# Mutating a minibinder against L-dopachrome isomerase

The target, L-dopachrome isomerase from Ditrysia: MPCLKIYTNISSYKIPRDFVDKIIPVLAKAVKKDNNKFICVTTGDCQMSFGGESSEPSVIATLESIGNLGPNENKEIVRELSKHLEKELKVKPHRFFLTFYDLLPYNVAKGGVTIEEIGA

The starting design, a helical minibinder of 89 residues: SSLPEEYVINDMKNIRDALEHQSPTDEELADMMADTLKDAGVTDVPFSELVAVVQRGRSFEKLQAYIISVMRKRGKGRFADAVEGVVAQ

Structure prediction before any mutation:
């Protein structure tokens, strides 16, 4: 289950209520997994310094996935997410910081078991 | 790219959605209106005026009409047309 965690200094009332839903198709296309495999969470109102600047709209994020996070895949992912964040949140690409975590099945759990245990 | 026009459309949709699904303060609504105007290049409306507009009536239609009127008076008809295209749900 790929997971995107977003932290932003944008006020929560300015984040569209459907933002976490609209980003799923973008993620699924870029990560090349079915839409129903994704979790997205957004935290607004973050006190954030981004390269010494704290007032311009900025995002830091983490993307966790079992596979599909190789060097070439990650280039496409950050390109597509950067376009989407600029369109939806007015965050310029140079103020978007993304960290990728390519996990093994034993690193992920859901329903009280590891993914390794269910053979997924 | 038409990002600035898309921004004002999305800003106005956000105001609509906040009025329908959130309990924004007068100041939060005024701030969202200020962002919508700023995205059209209009930065000369005092914040206190925006708060006063919200206090006189919090309806989507009144806030939309005010934004459109300001944009047209500032020669931003292209952006006013974009905002006018956003309908109440």
């Amino acid at each position: 289950m790929p997971c995107l965690k977003i932290y932003t200094n944008i006020s929560s009332y300015k984040i569209p209520r459907d933002f976490v839903d609209k980003i799923i198709p973008v993620l699924a296309k870029a990560v090349k997994k079915d839409n129903n495999k994704f979790i997205c969470v957004t935290t607004g109102d973050c006190q954030m310094s981004f390269g010494g600047e704290s007032s311009e709209p900025s995002v830091i994020a983490t993307l966790e996935s079992i596979g599909n996070l190789g060097p070439n895949e990650n280039k496409e992912i950050v390109r597509e997410l950067s376009k989407h964040l600029e369109k939806e949140l007015k965050v310029k690409p140079h103020r978007f910081f993304l960290t990728f975590y390519d996990l093994l099945p034993y690193n992920v759990a859901k329903g009280g078991v590891t993914i390794e245990e269910i053979g997924a | 790219s038409s990002l600035p026009e898309e921004y004002v459309i999305n800003d106005m949709k956000n105001i609509r959605d906040a009025l329908e699904h959130q309990s924004p303060t007068d100041e939060e609504l005024a701030d969202m209106m200020a962002d919508t105007l700023k995205d059209a290049g209009v930065t000369d409306v005092p914040f206190s005026e925006l708060v006063a507009v919200v206090q006189r009536g919090r309806s989507f239609e009144k806030l939309q009409a005010y934004i459109i009127s300001v944009m047209r008076k500032r020669g931003k008809g292209r952006f006013a047309d974009a905002v006018e295209g956003v309908v109440a749900q």

The site centered on two stretches of the target. One was a loop running from Tyr13 through Lys14 and Pro16 to Arg17. The other comprised the helical residues Glu86, Lys87 and Glu88, with Lys90 in the following loop. The binder's first helix spanned both stretches, while its second helix faced target Tyr13, Lys14 and Lys90.

All structures and binding outcomes here were computed predictions, not measurements. Each round mutated the best design so far, called the reference.

## Round 1: Y7F

The predicted verdict on Y7F was a greatly impaired binder. In the first helix, binder Tyr7 had hydrogen-bonded to the backbone of target Glu86 and rested against Lys87 and Lys90. With phenylalanine, the binder could not be placed reliably on the target. Since phenylalanine keeps the ring and lacks only the hydroxyl, the hydrogen bond probably mattered.

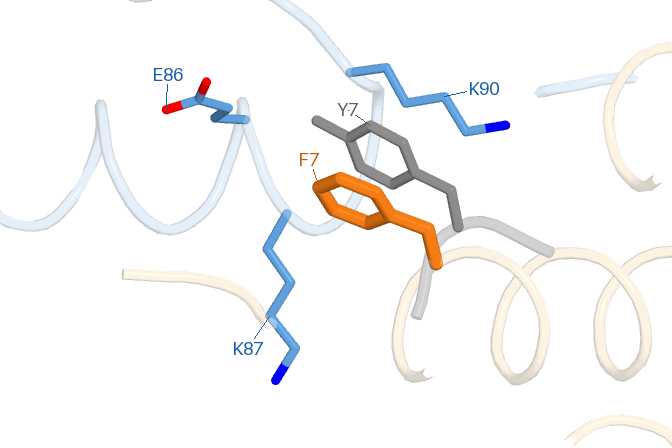
Y7F, with the old side chain in gray, the new one in orange, and target Glu86, Lys87 and Lys90 in blue. Dashes in these pictures mark polar contacts in a single prediction; the text counts only contacts that most of the models share.

## Round 2: Y7W/I67V/R78E

Our model estimated that Y7W/I67V/R78E boosted binding. Binder Trp7 hydrogen-bonded to the backbone of target Lys87 as well as Glu86, and still lay against Lys90. Tryptophan offers a broad ring and, unlike phenylalanine, a hydrogen-bond donor.

Positions 67 and 78, in the binder's fourth and fifth helices, had no lasting target contact before or after. Trp7 was thus a plausible source of the gain, though it was not tested alone. All three mutations entered the reference.

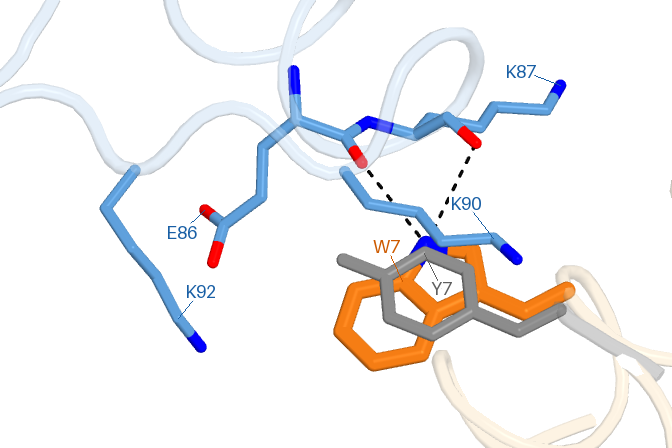
Y7W beside target Glu86, Lys87, Lys90 and Lys92.

## Round 3: L3V

With L3V, the binder's predicted hold on the target loosened sharply. Leu3, near the start of the binder's first helix, had leaned on target Glu86 and Lys87. Valine kept neither contact, and binder Gln22 also lost touch with target Arg17. The shorter side chain probably could not reach the nonpolar stems of Glu86 and Lys87.

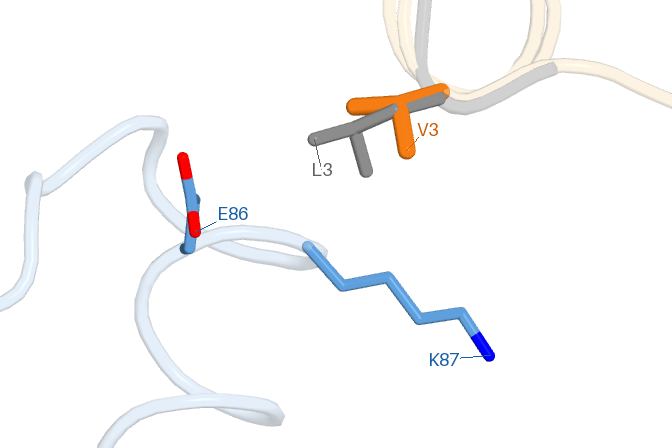
L3V beside target Glu86 and Lys87.

## Round 4: Q22A/E28M/M32W

The Q22A/E28M/M32W variant was predicted to be an impaired binder. In the loop after the binder's first helix, Ala22 gave up the contact with target Arg17. In the second helix, Met28 and Trp32 met target Tyr13 as their predecessors had, and Trp32 also reached Lys14. Extra bulk or the loss of an acid near a basic loop may have hurt, but the effects could not be separated.

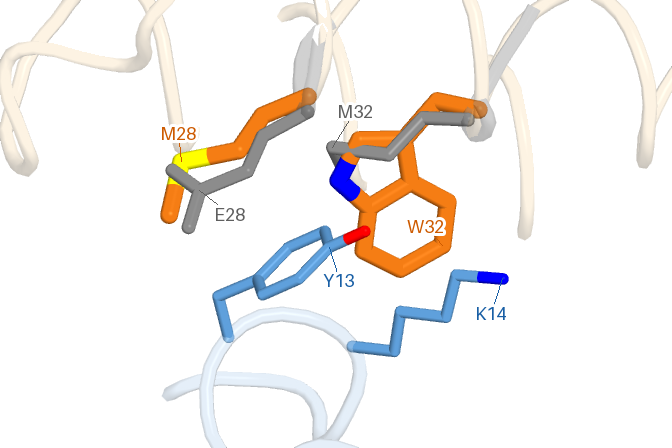
M32W and E28M beside target Tyr13 and Lys14.

## Round 5: L3R/Q22D/D39G

By our model's estimate, L3R/Q22D/D39G greatly diminished binding. Binder Asp22 formed a salt bridge with target Arg17, which glutamine had simply touched. However, Arg3 lost leucine's contacts with target Glu86 and Lys87, and Gly39 removed the second helix's packing and salt bridge with Lys90. Binder Trp7 also lost its hydrogen bond to Lys87. These losses apparently outweighed any benefit from the new charge pair.

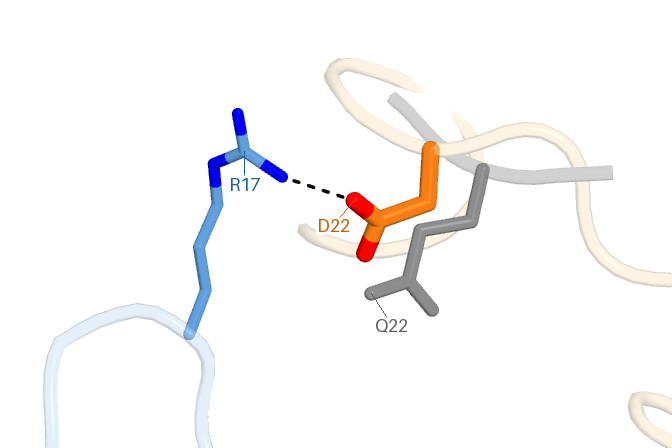
Q22D beside target Arg17.

## Round 6: N14Y

With N14Y, the modelled hold became far looser. Binder Asn14, in the first helix, had sat against target Pro16, and the variant gave no trustworthy bound arrangement. A large ring may not have fitted where the helix passed close to the target loop.

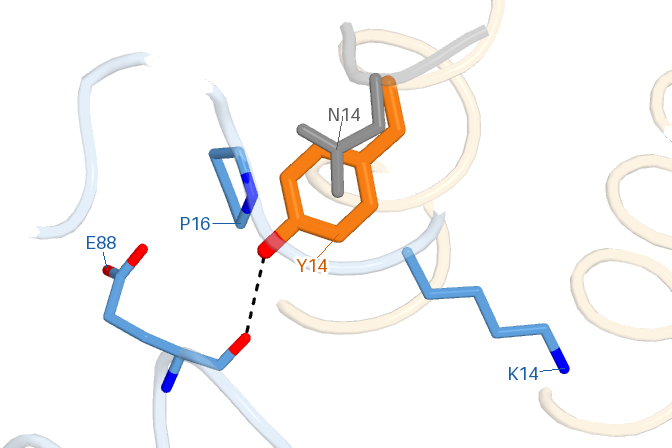
N14Y beside target Lys14, Pro16 and Glu88.

## Round 7: W7Y/N14A/H21R

For W7Y/N14A/H21R, the computed verdict was a much poorer binder. Binder Tyr7 lacked tryptophan's hydrogen bond to target Lys87, and Ala14 touched Lys14 instead of Pro16. Arg21, late in the first helix, kept histidine's contact with target Arg17 but brought like charges together.

Elsewhere, binder Glu6 met target Lys87, Asp17 met Arg17, and Gln22 shifted from Arg17 to Tyr13. Repulsion and the missing hydrogen bond were both plausible costs, though neither was isolated.

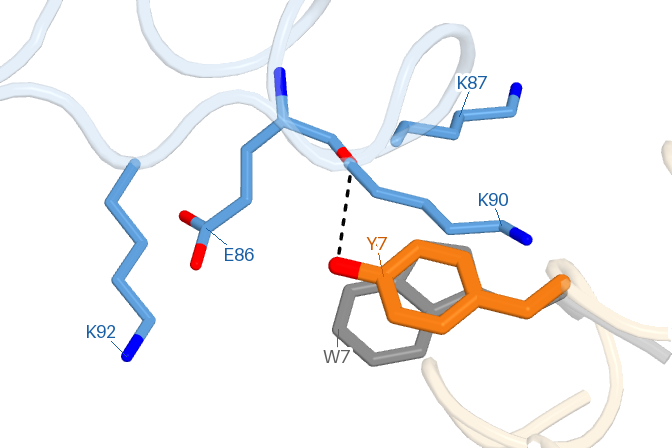
W7Y beside target Glu86, Lys87, Lys90 and Lys92.

## Round 8: W7Y/K13R/S23D

Our model estimated that W7Y/K13R/S23D diminished binding. Binder positions 13, in the first helix, and 23, in the loop, made no persistent target contact in either form. Tyr7 again touched target Lys87 without hydrogen-bonding to it, and binder Leu3 lost its own contact with that lysine. This fitted a preference for tryptophan without proving it.

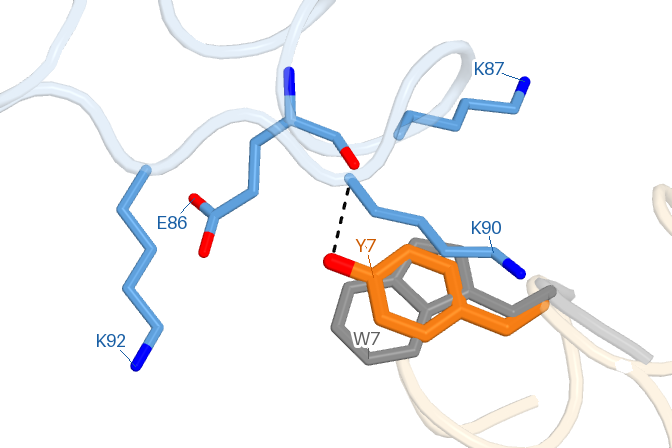
W7Y with target Glu86, Lys87, Lys90 and Lys92 around it.

## Round 9: N10T/D11Y/M32I

With N10T/D11Y/M32I, the expected hold weakened greatly. In the reference, binder Asn10 had grazed target Lys87 and Glu88, its first-helix neighbor Asp11 had formed a salt bridge with Lys90, and Met32 had lain against Tyr13. The variant yielded no dependable complex. Losing the charge at position 11 was a reasonable suspect, but either other mutation could have contributed.

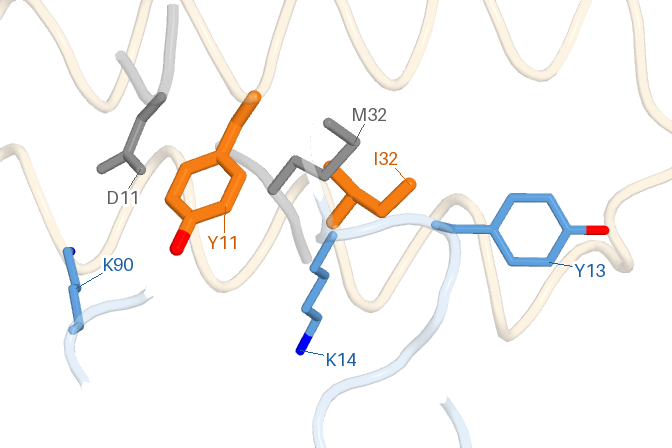
M32I and D11Y beside target Tyr13, Lys14 and Lys90.

## Round 10: E6S/D11K/Q22F

The prediction for E6S/D11K/Q22F was a severely impaired binder. The mutations replaced binder Glu6, which had brushed target Lys87, Asp11, which had paired with Lys90, and Gln22, which had touched Arg17. The variant's placement was too uncertain to read new contacts. Lysine at position 11 would probably turn attraction to Lys90 into repulsion, although that reversal was not tested alone.

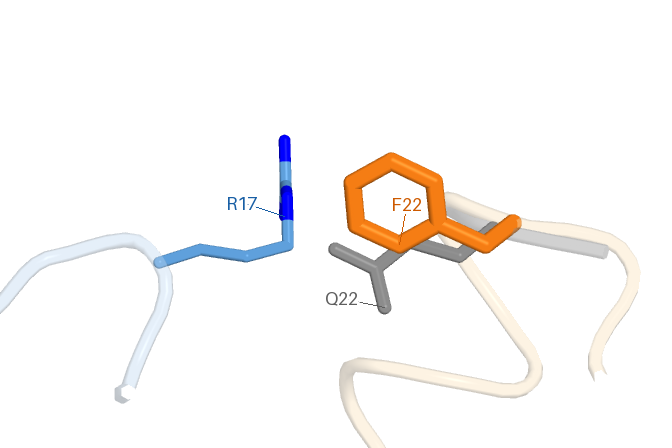
Q22F beside target Arg17, with the variant laid onto the earlier design's pose.

## Round 11: Q22G

Our model indicated that Q22G boosted binding. The binder's loop residue gave up its contact with target Arg17 and only skimmed Tyr13. The first helix, however, gained contacts: binder Asn14 with target Lys14, Asp17 with Arg17, and Ala18 with Tyr13. Binder Asp31 lost its hydrogen bond to Tyr13.

Glycine takes little room and allows unusual backbone angles, which may have let the helix settle closer to the target loop. Q22G was carried forward.

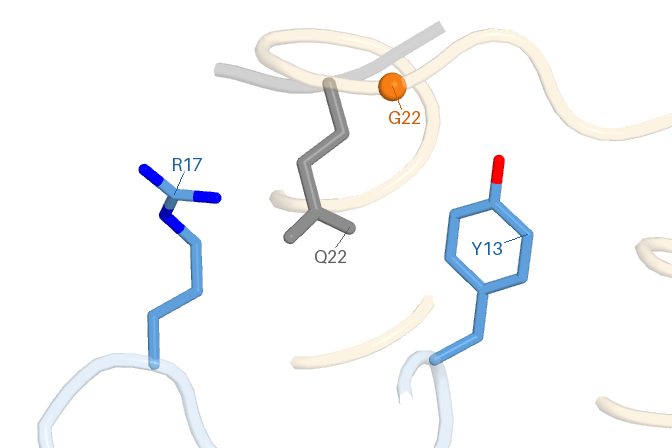
Q22G beside target Tyr13 and Arg17.

## Round 12: S23D

With S23D, the predicted hold was essentially unchanged. In the new reference, binder Ser23 made a backbone hydrogen bond to target Tyr13, and Asp23 did the same. A bond through the main chain need not depend on the side chain, which probably explained the tolerance. The reference kept serine.

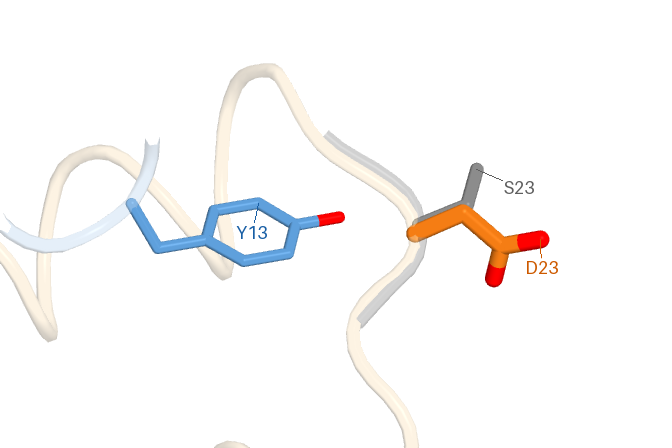
S23D beside target Tyr13.

## Round 13: D35A

The modelled verdict on D35A was a greatly impaired binder. Asp35, in the binder's second helix, had formed a salt bridge with target Lys14, whereas alanine made only glancing contact with Lys14 and Lys90. Alanine generally suits helices, so the missing carboxylate was a likelier cause than a disturbed fold.

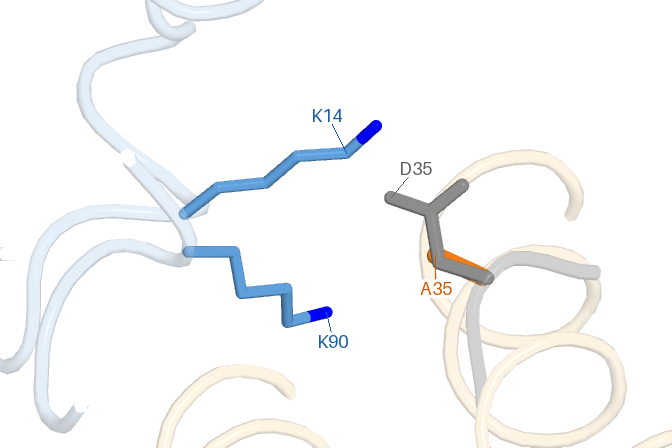
D35A beside target Lys14 and Lys90.

## Round 14: L3H

Our model estimated that L3H reduced binding. Binder His3 still met target Glu86 but lost leucine's contact with Lys87. Its flat, more polar ring seemed a poorer match for the hydrocarbon portions of those side chains.

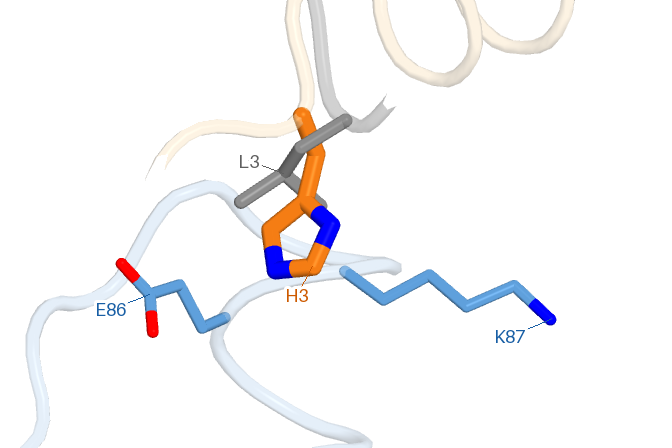
L3H beside target Glu86 and Lys87.

## Round 15: L3N

With L3N, the computed hold loosened. Small, polar Asn3 in the binder maintained neither of leucine's contacts with target Glu86 and Lys87, again suggesting a need for nonpolar reach. The contacts did not clearly explain why valine, tried on an earlier reference, had cost more.

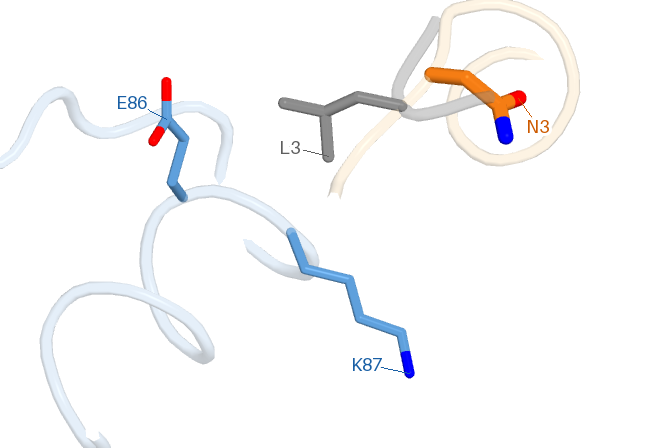
L3N beside target Glu86 and Lys87.

## Round 16: E6Q

The E6Q variant was predicted to be an improved binder. In the binder's first helix, Glu6 had come to rest against target Lys87, and Gln6 did likewise. The contacts did not explain the gain, and simple charge pairing would have favored glutamate. E6Q joined the reference.

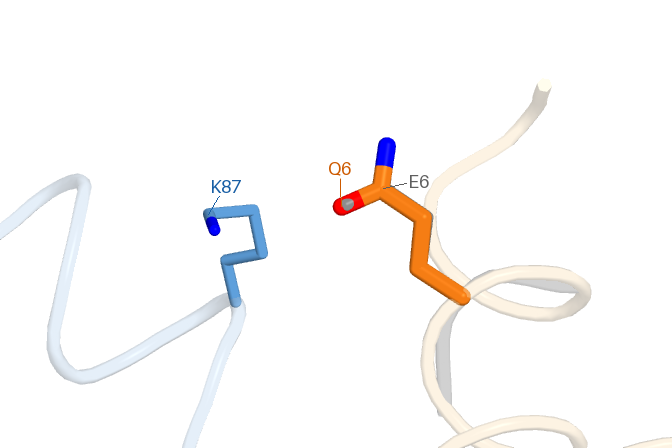
E6Q beside target Lys87.

## Round 17: D35Q

According to our model, D35Q sharply diminished binding. Binder Gln35 lost the salt bridge to target Lys14 and only grazed Lys14 and Lys90, as alanine had. Glutamine's ability to hydrogen-bond did not rescue the position, suggesting that it needed the negative charge.

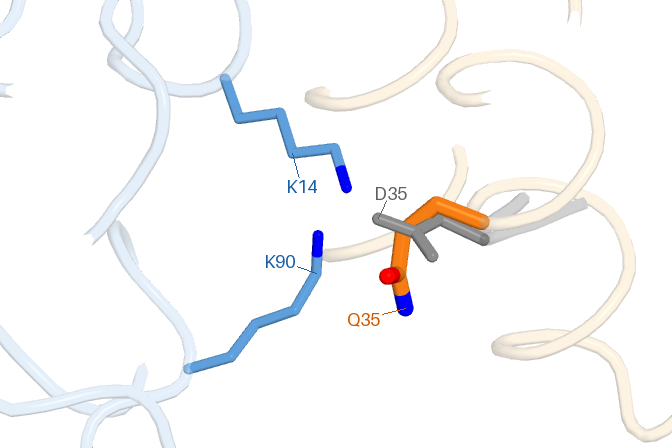
D35Q beside target Lys14 and Lys90.

## The final design and the target's preferences

The best design carried E6Q/Y7W/Q22G/I67V/R78E and was predicted to bind far better than the start, with a confidently modelled interface.

Its sequence: SSLPEQWVINDMKNIRDALEHGSPTDEELADMMADTLKDAGVTDVPFSELVAVVQRGRSFEKLQAYVISVMRKRGKGEFADAVEGVVAQ

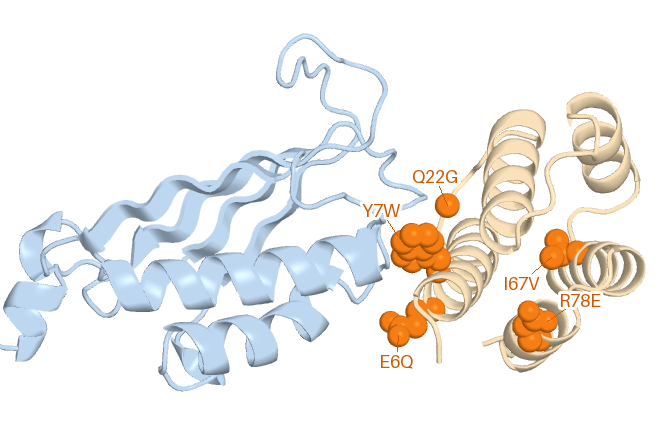
The final complex, with the target in pale blue, the binder in pale orange, and side chains that differ from the start as orange spheres.

Against target Glu86, Lys87 and Lys90, the predictions favored leucine at binder position 3, glutamine over glutamate at 6, and an aromatic hydrogen-bond donor at 7, with tryptophan in the best designs. Along the target loop from Tyr13 to Arg17, they favored compact Asn14 and Gly22 in the binder, while position 23 accepted serine or aspartate.

The favored designs also met the target's lysines with acids: binder Asp31 and Asp35 at Lys14, and Asp11 and Asp39 at Lys90. Of these, only Asp35 was tested alone.

The predictions argued against shorter or polar residues at binder position 3, a ring without a donor at 7, a bulky ring at 14, and a neutral residue at 35. Less directly, combined mutations warned against placing positive charge opposite target Arg17 or Lys90.